Substitutions in a minibinder against a Bacillales MaoC/PaaZ domain protein

The binder covered a surface made mostly of loops, together with a few helical residues and a short stretch of strand, on a MaoC/PaaZ C-terminal domain-containing protein from Bacillales. The structures and outcomes described here were all predicted by computation, and none was measured in an experiment.

Target sequence, possibly one domain of the full protein: MGIESKTLLNKEIPKLVKESITQVQLVKYAGASGDYNRIHIDEEFAKNTPLKGTIAHGMLSMGFLGQYLDKIAGDVYDVKNFKVRFRSMVRPGDTITCIAEVLNGDHQEISLELKALNQYNDTVISGNAVLLVKE

Starting minibinder of 94 residues: MLEKEARLFSKKLNVELTLKIRAKDQDDIEVDVEADKGYRASVEELYTPTLEDGTEAQLWVATIMDKDDEELQVLVFFIVVKDGEITVKQLENN

Modelled complex:
Amino acid sequence: MGIESKTLLNKEIPKLVKESITQVQLVKYAGASGDYNRIHIDEEFAKNTPLKGTIAHGMLSMGFLGQYLDKIAGDVYDVKNFKVRFRSMVRPGDTITCIAEVLNGDHQEISLELKALNQYNDTVISGNAVLLVKE
Amino acid sequence: MLEKEARLFSKKLNVELTLKIRAKDQDDIEVDVEADKGYRASVEELYTPTLEDGTEAQLWVATIMDKDDEELQVLVFFIVVKDGEITVKQLENN
Repeated sequence: MGIESKTLLNKEIPKLVKESITQVQLVKYAGASGDYNRIHIDEEFAKNTPLKGTIAHGMLSMGFLGQYLDKIAGDVYDVKNFKVRFRSMVRPGDTITCIAEVLNGDHQEISLELKALNQYNDTVISGNAVLLVKE
Repeated sequence: MLEKEARLFSKKLNVELTLKIRAKDQDDIEVDVEADKGYRASVEELYTPTLEDGTEAQLWVATIMDKDDEELQVLVFFIVVKDGEITVKQLENN
């Protein structure tokens, strides 16, 4: 059906479930970002901090919601604003589920609330975005 | 503008860090750090948890380094700016 991709108003937005986070992913991200702080890449070092293990870079974690937002927007919307707050740590072994809700909007502009949840249903990242219909 | 000077302590290295904190509110906090005994230190904000009573905090790390920038230890601390005051608390783990 060529008419079903109008706007997200009154539509339920699908979740995005990420596969389990791995230490290898954190090391790859350190290489890509240039942020080699040992709290991200050195398991023995990080275990001996109050963090009790390695944690993901904030920007890697933001990327989960960014990927999700791109999927929501598809070729229908441009993303105008995307802001996040990091609520808790993301670690190797975590599974991340991204969810979104429409806060308000019309057929041209939609405001979203975004969250990334871990396997315990804790919010690890919260965010907001504005989508503008392409025309 | 609020200002506060606070201390963190590394038992492992027997090193004291001095934090100089400037804040307008909980969302606008700057932190400078110095370490004693010739060590270097840097600080980084990690995340902003909401505490059980609804108070927002900022969780930070202080990284202690030697003169060759080898990372020796990380200390973890919270900053809360509330009711015109800055509160700093170091998490135990040494």

In the starting complex, binder L46, V74 and V76 covered a largely hydrophobic patch formed by target I39, F45, T49, P50, L51 and I55. Binder Y47 and T48 lay along target F86 to M89, and acidic binder residues paired with target R38, R85 and R87. Each mutant was made from and compared with the baseline, the best design up to that point, which was initially the starting sequence.

The first mutant combined L to N at position 46 with V to L at position 76, and it ranked far worse. Binder L46, on strand 4, had rested against target L51 and I55, while V76, on strand 6, had met target P50 and L51. The mutant could not be placed reliably on the target. A polar amide probably suited this greasy patch poorly, although crowding by the larger leucine may also have contributed.

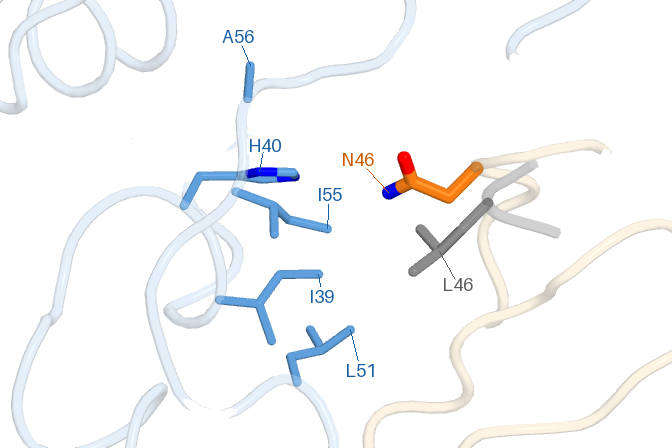
L to N at position 46 is shown near target I39, L51 and I55, with the old side chain in gray, the new one in orange and target residues in blue. Here and below, any dashes link polar atoms that lie close in one sampled model; some don't hold up in repeat predictions, and the text doesn't count them.

E to K at position 44, together with L to Y at position 59, gave a better predicted binder. Binder E44 had placed a negative charge close to target D35, whereas the lysine formed a salt bridge with D35 and a hydrogen bond to target H40. Position 59, on strand 5, had no consistent contact with either side chain. Elsewhere, binder L91 gained contact with target P50, V74 lost contact with target T49, and the T48 side chain lost its hydrogen bond to the backbone of target F86. Turning repulsion into attraction was the likeliest explanation, though this pair alone could not establish it. Both substitutions entered the baseline.

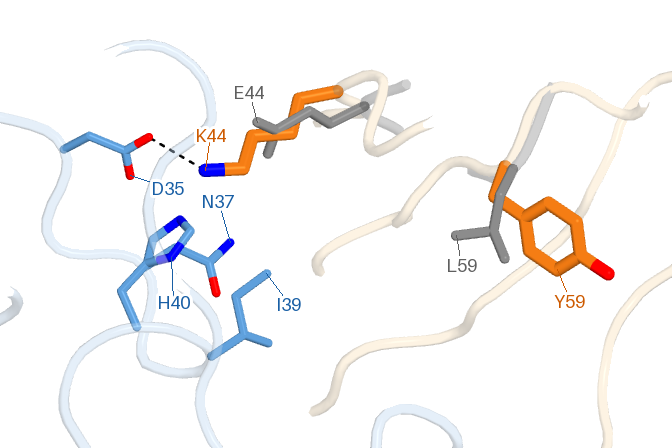
E to K at position 44 and L to Y at position 59 are shown with target D35, N37, I39 and H40.

With Y to K at position 47 and N to W at position 93, predicted affinity was far lower. The ring of binder Y47 had lain across target F86, R87, S88 and M89, and binder N93 had touched target P50 from a loop. No dependable complex emerged. Lysine would remove a broad packing surface and bring positive charge near target R87, but the bulky tryptophan could not be excluded as a cause.

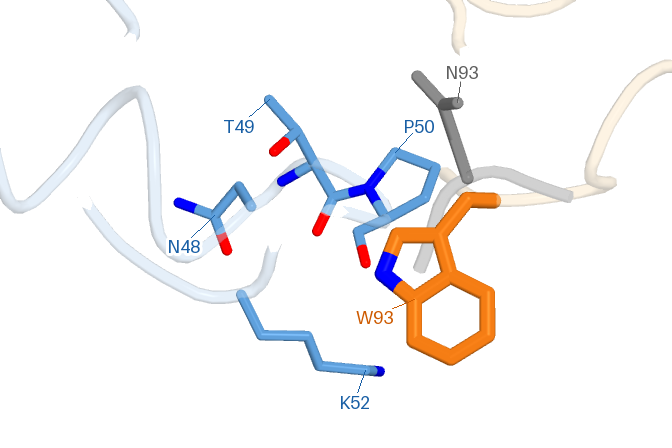
N to W at position 93 is shown beside target N48, T49, P50 and K52.

The mutant carrying L to A at position 46 and E to Q at position 56 ranked far worse. In the baseline, binder L46 contacted target L51, and binder E56 formed salt bridges with target R85 and R87. The mutant's position on the target was uncertain. It gave up hydrophobic bulk and a complementary charge at once, and either loss could have mattered.

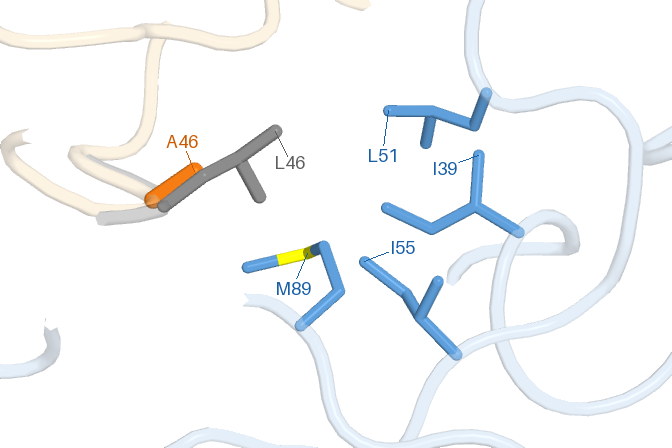
L to A at position 46 is shown among target I39, L51, I55 and M89.

E to F at position 45 and L to I at position 46 together raised the predicted affinity. Binder E45 had made no lasting contact, while the new phenylalanine settled against target F86. At position 46, the contact moved from target L51 to I55 and M89. The aromatic ring may have buried more nonpolar surface, and the beta-branched isoleucine may have suited both its strand and the patch, but their contributions were not separated. Both were carried forward.

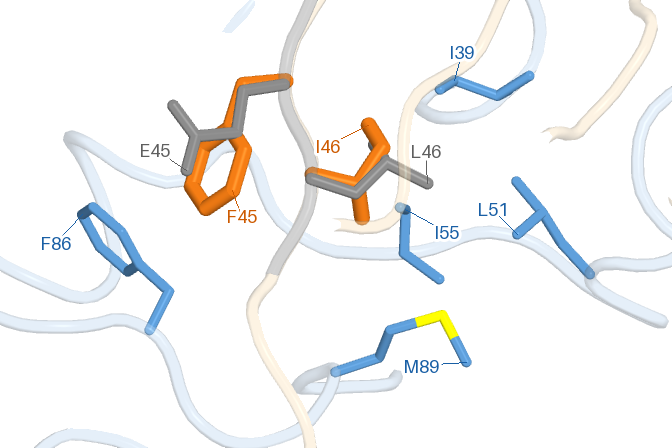
E to F at position 45 and L to I at position 46 are shown with target L51, I55, F86 and M89.

Pairing P to E at position 49 with I to V at position 79 produced a much poorer predicted binder. Binder P49 had only grazed target R87, and I79, on strand 6, had no regular contact with the target. These contacts did not explain why the mutant lacked a well-defined bound position. An effect on the binder's own loop shape or packing was possible.

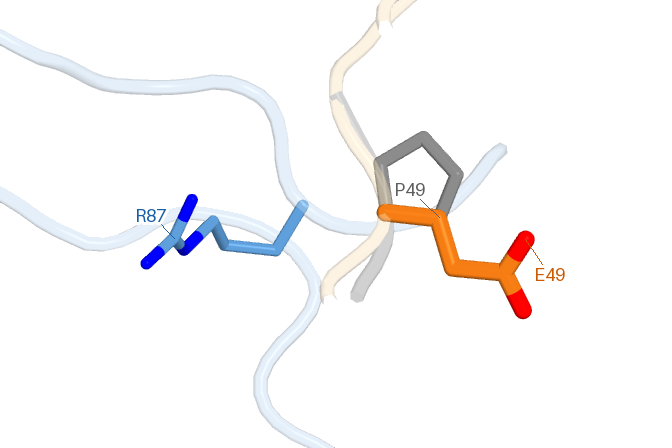
P to E at position 49 is shown next to target R87.

F to W at position 45 with Y to F at position 47 ranked far worse. Binder W45 still met target F86, and F47 retained the tyrosine's partners from target F86 to M89. Binder I46 lost contact with target M89, while N93 gained contact with target T49 and a hydrogen bond to the backbone of target N48. Such modest shifts did not account for so large a decline.

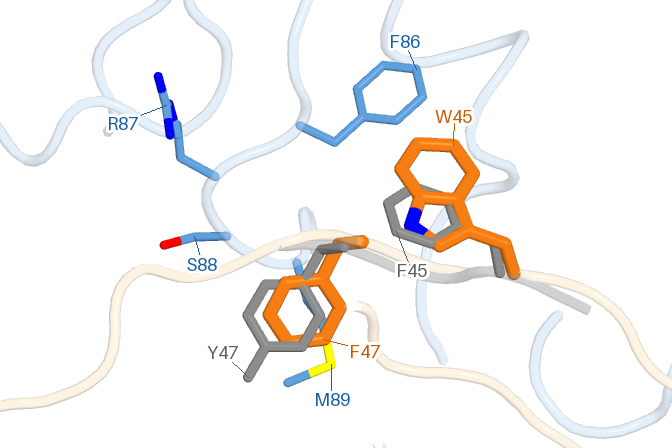
F to W at position 45 and Y to F at position 47 are shown against target F86, R87, S88 and M89.

A mutant with D to N at position 27 and L to F at position 72 was expected to be a much weaker binder. The salt bridge from binder D27 to target R85 became a hydrogen bond from the neutral asparagine. Position 72 skimmed target F45 with either side chain, and binder N94 picked up a contact with target K52. Loss of the charge pair was a plausible cause, although neither substitution was examined alone.

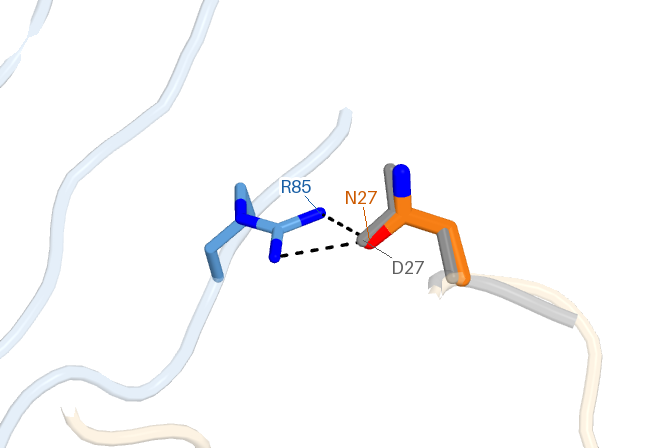
D to N at position 27 is shown with target R85.

K to E at position 44, made alone, lowered the predicted affinity. The glutamate kept the hydrogen bond to target H40, but replaced the salt bridge to target D35 with a close approach of like charges. This isolated position 44 and supported the inference that lysine was favored for its positive charge. K44 stayed in the baseline.

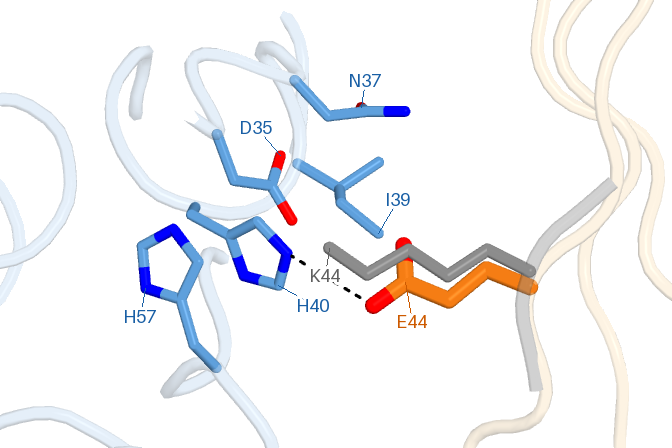
K to E at position 44 is shown near target D35, N37, H40 and H57.

After the single substitution of E to T at position 56, the design ranked far worse. Binder E56 had reached from its loop to form salt bridges with target R85 and R87, and no reliable arrangement of the complex was found without it. Threonine, being short and uncharged, presumably could not serve as a partner for these arginines.

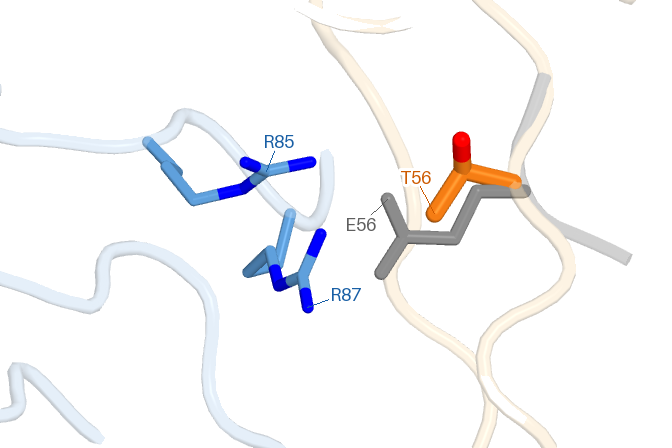
E to T at position 56 is shown with target R85 and R87.

Y to N at position 47 and T to W at position 48 yielded a far poorer predicted binder. The asparagine touched target F86 and R87 but no longer reached S88 or M89. The tryptophan leaned on target R85 and F86 and kept the main-chain hydrogen bond with F86, while the bond from the binder backbone to target R87 disappeared. Binder F45 and V61 also lost their contacts with target F86 and I39, respectively, although V74 regained target T49. The new packing apparently did not offset these losses.

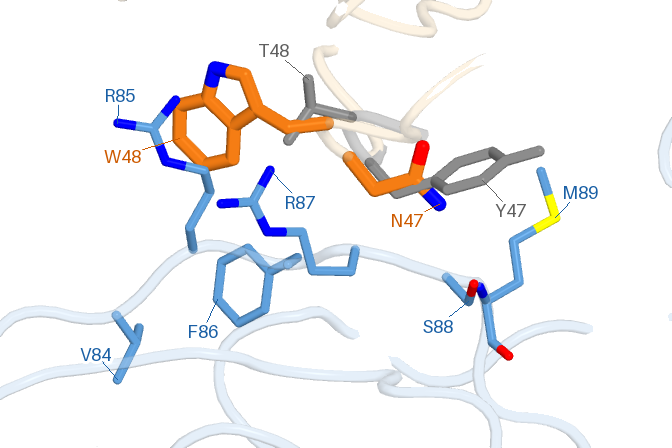
Y to N at position 47 and T to W at position 48 are shown along target V84 to M89.

For K to N at position 44 combined with V to M at position 74, predicted affinity was much lower. Binder K44 had engaged target D35 and H40, and V74 had sat against target I39 and F45. The mutant could not be positioned with confidence. Asparagine could not supply the salt bridge, and the longer methionine may have fitted poorly where a compact valine had been.

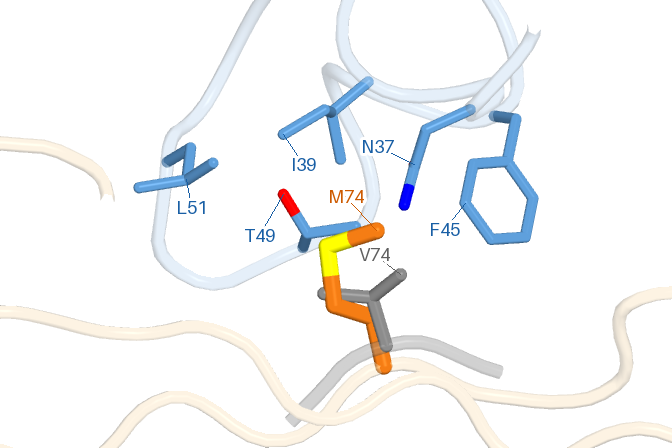
V to M at position 74 is shown among target I39, F45, T49 and L51.

The mutant with Y to W at position 47 and T to Y at position 48 ranked worse. Binder W47 still spanned target F86 to M89. Binder Y48 touched target R85 and preserved the main-chain pairing with F86, but not the backbone hydrogen bond to R87. Binder F45 lost target F86 and I46 lost target M89, while V74 gained target T49. The larger rings may have disturbed the packing of their neighbors on strand 4.

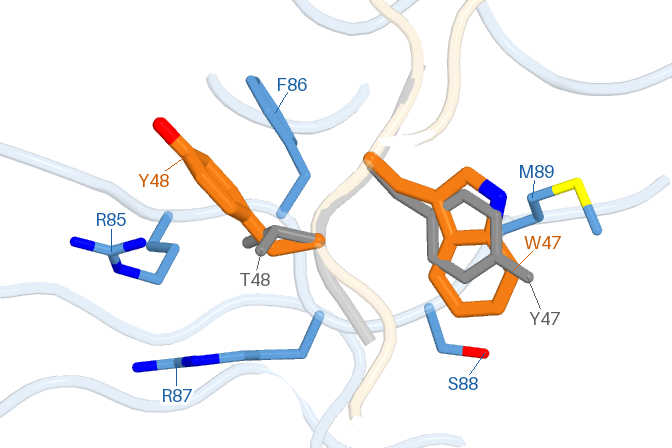
Y to W at position 47 and T to Y at position 48 are shown along target R85 to M89.

Combining F to Y at position 45 with L to K at position 91 was expected to give a far weaker binder. Binder F45 had contacted target F86, and L91 had rested on target P50. The mutant's binding mode was unresolved. Each substitution added a polar group at a nonpolar contact, where shedding water would probably be costly.

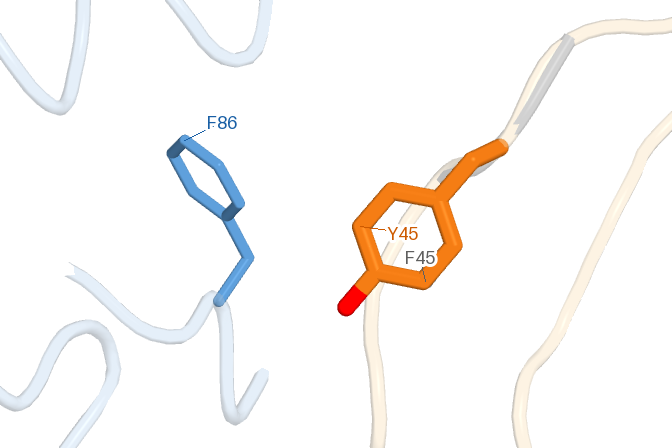
F to Y at position 45 is shown beside target F86.

T to G at position 48 plus P to W at position 49 ranked far worse. The backbone of binder T48 had hydrogen-bonded to target F86 and R87, with P49 at the fringe of R87. No trustworthy complex was obtained. Adding glycine while removing proline may have loosened the loop that held this backbone against the target.

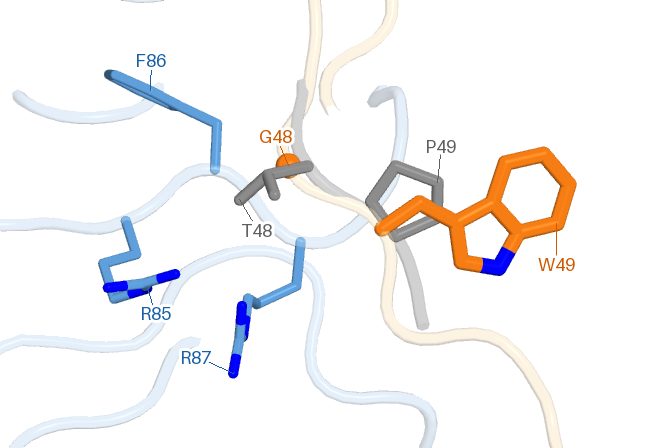
T to G at position 48 and P to W at position 49 are shown with target R85, F86 and R87.

P to A at position 49, on its own, sharply lowered the predicted affinity. The proline had made only marginal contact with target R87, yet the mutant had no well-supported placement. Direct contacts therefore offered little explanation. Because every mutant that replaced P49 fared far worse, its ring probably served to restrain the binder's backbone next to T48.

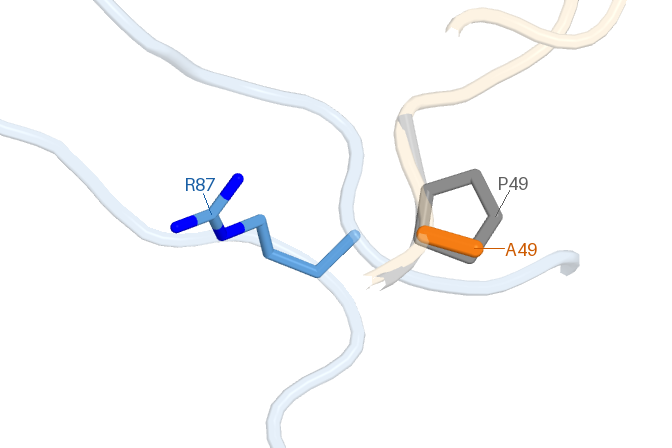
P to A at position 49 is shown near target R87.

With E to Q at position 71 and V to A at position 76, the design was a much poorer predicted binder. Binder E71 had lain against target N37 and R38 and hydrogen-bonded with R38, while V76 had covered target P50 and L51. The new complex was too uncertain for its contacts to be read. This pair alone could not distinguish the loss of charge from the loss of hydrophobic bulk.

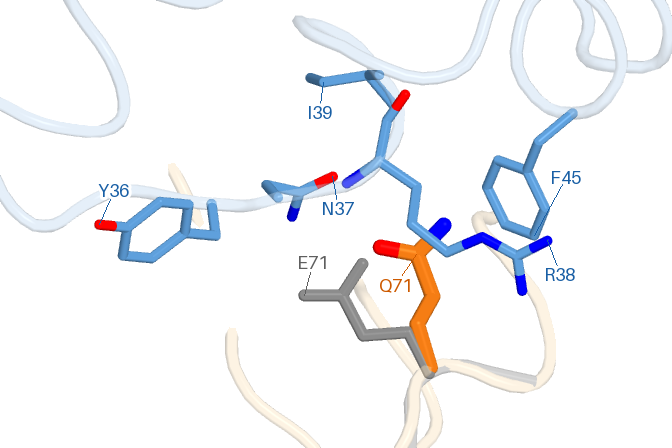
E to Q at position 71 is shown with target Y36, N37, R38, I39 and F45.

E to Q at position 71, on its own, ranked better. The glutamine kept the packing against target N37 and R38 and the hydrogen bonding with R38, and it added a hydrogen bond to the backbone of target Y36. An amide can donate to a backbone carbonyl where a carboxylate cannot, which may explain the gain. The result also pointed to the alanine at position 76 as the likely liability in the preceding mutant. Q71 joined the baseline.

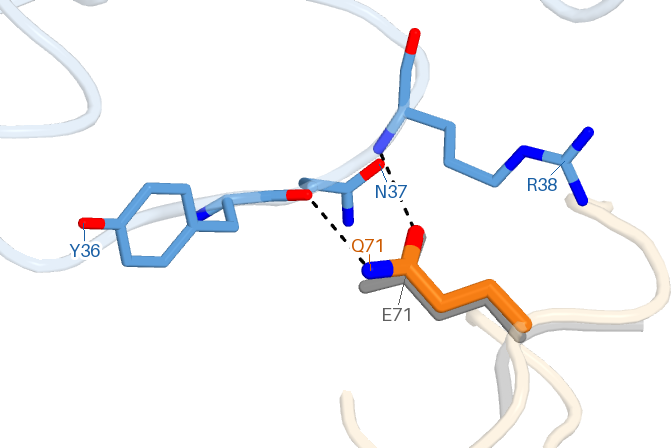
E to Q at position 71 is shown beside target Y36, N37 and R38.

This mutant was the best design overall and ranked far better than the start. It carried E to K at position 44, E to F at position 45, L to I at position 46, L to Y at position 59 and E to Q at position 71. Its interface was predicted with confidence and also included binder V61 against target I39 and a hydrogen bond from binder T63 to target N37.

Final sequence: MLEKEARLFSKKLNVELTLKIRAKDQDDIEVDVEADKGYRASVKFIYTPTLEDGTEAQYWVATIMDKDDEQLQVLVFFIVVKDGEITVKQLENN

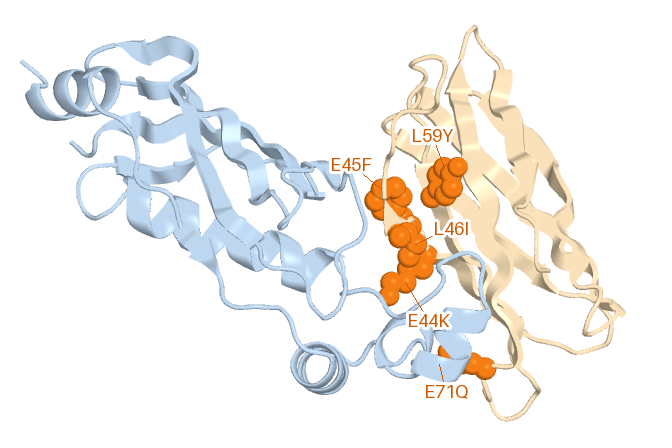
The whole final complex is shown with the target in pale blue, the binder in pale orange and the side chains that differ from the start as orange spheres.

Taken together, the predictions favored a binder that complemented the target's charges, with lysine at position 44 facing target D35, glutamate at position 56 facing target R85 and R87, and probably aspartate at position 27 beside R85. Near the backbone of target Y36 to R38, they preferred a neutral amide at position 71. The hydrophobic patch was best covered by branched aliphatic side chains, namely binder I46, V74 and V76, with L91 on target P50. Along target F86 to M89, the favored arrangement was binder Y47 followed by T48 for backbone pairing and proline at position 49. Binder F45 belonged to the best combination, although its contact with target F86 was not among those of the final interface.

The predictions argued most directly against an acid at position 44, a short neutral residue at position 56 and removal of the proline at position 49. With less certainty, because the substitutions came in pairs, they also disfavored polar or undersized residues on the hydrophobic patch, replacement of Y47, and bulky rings at position 48.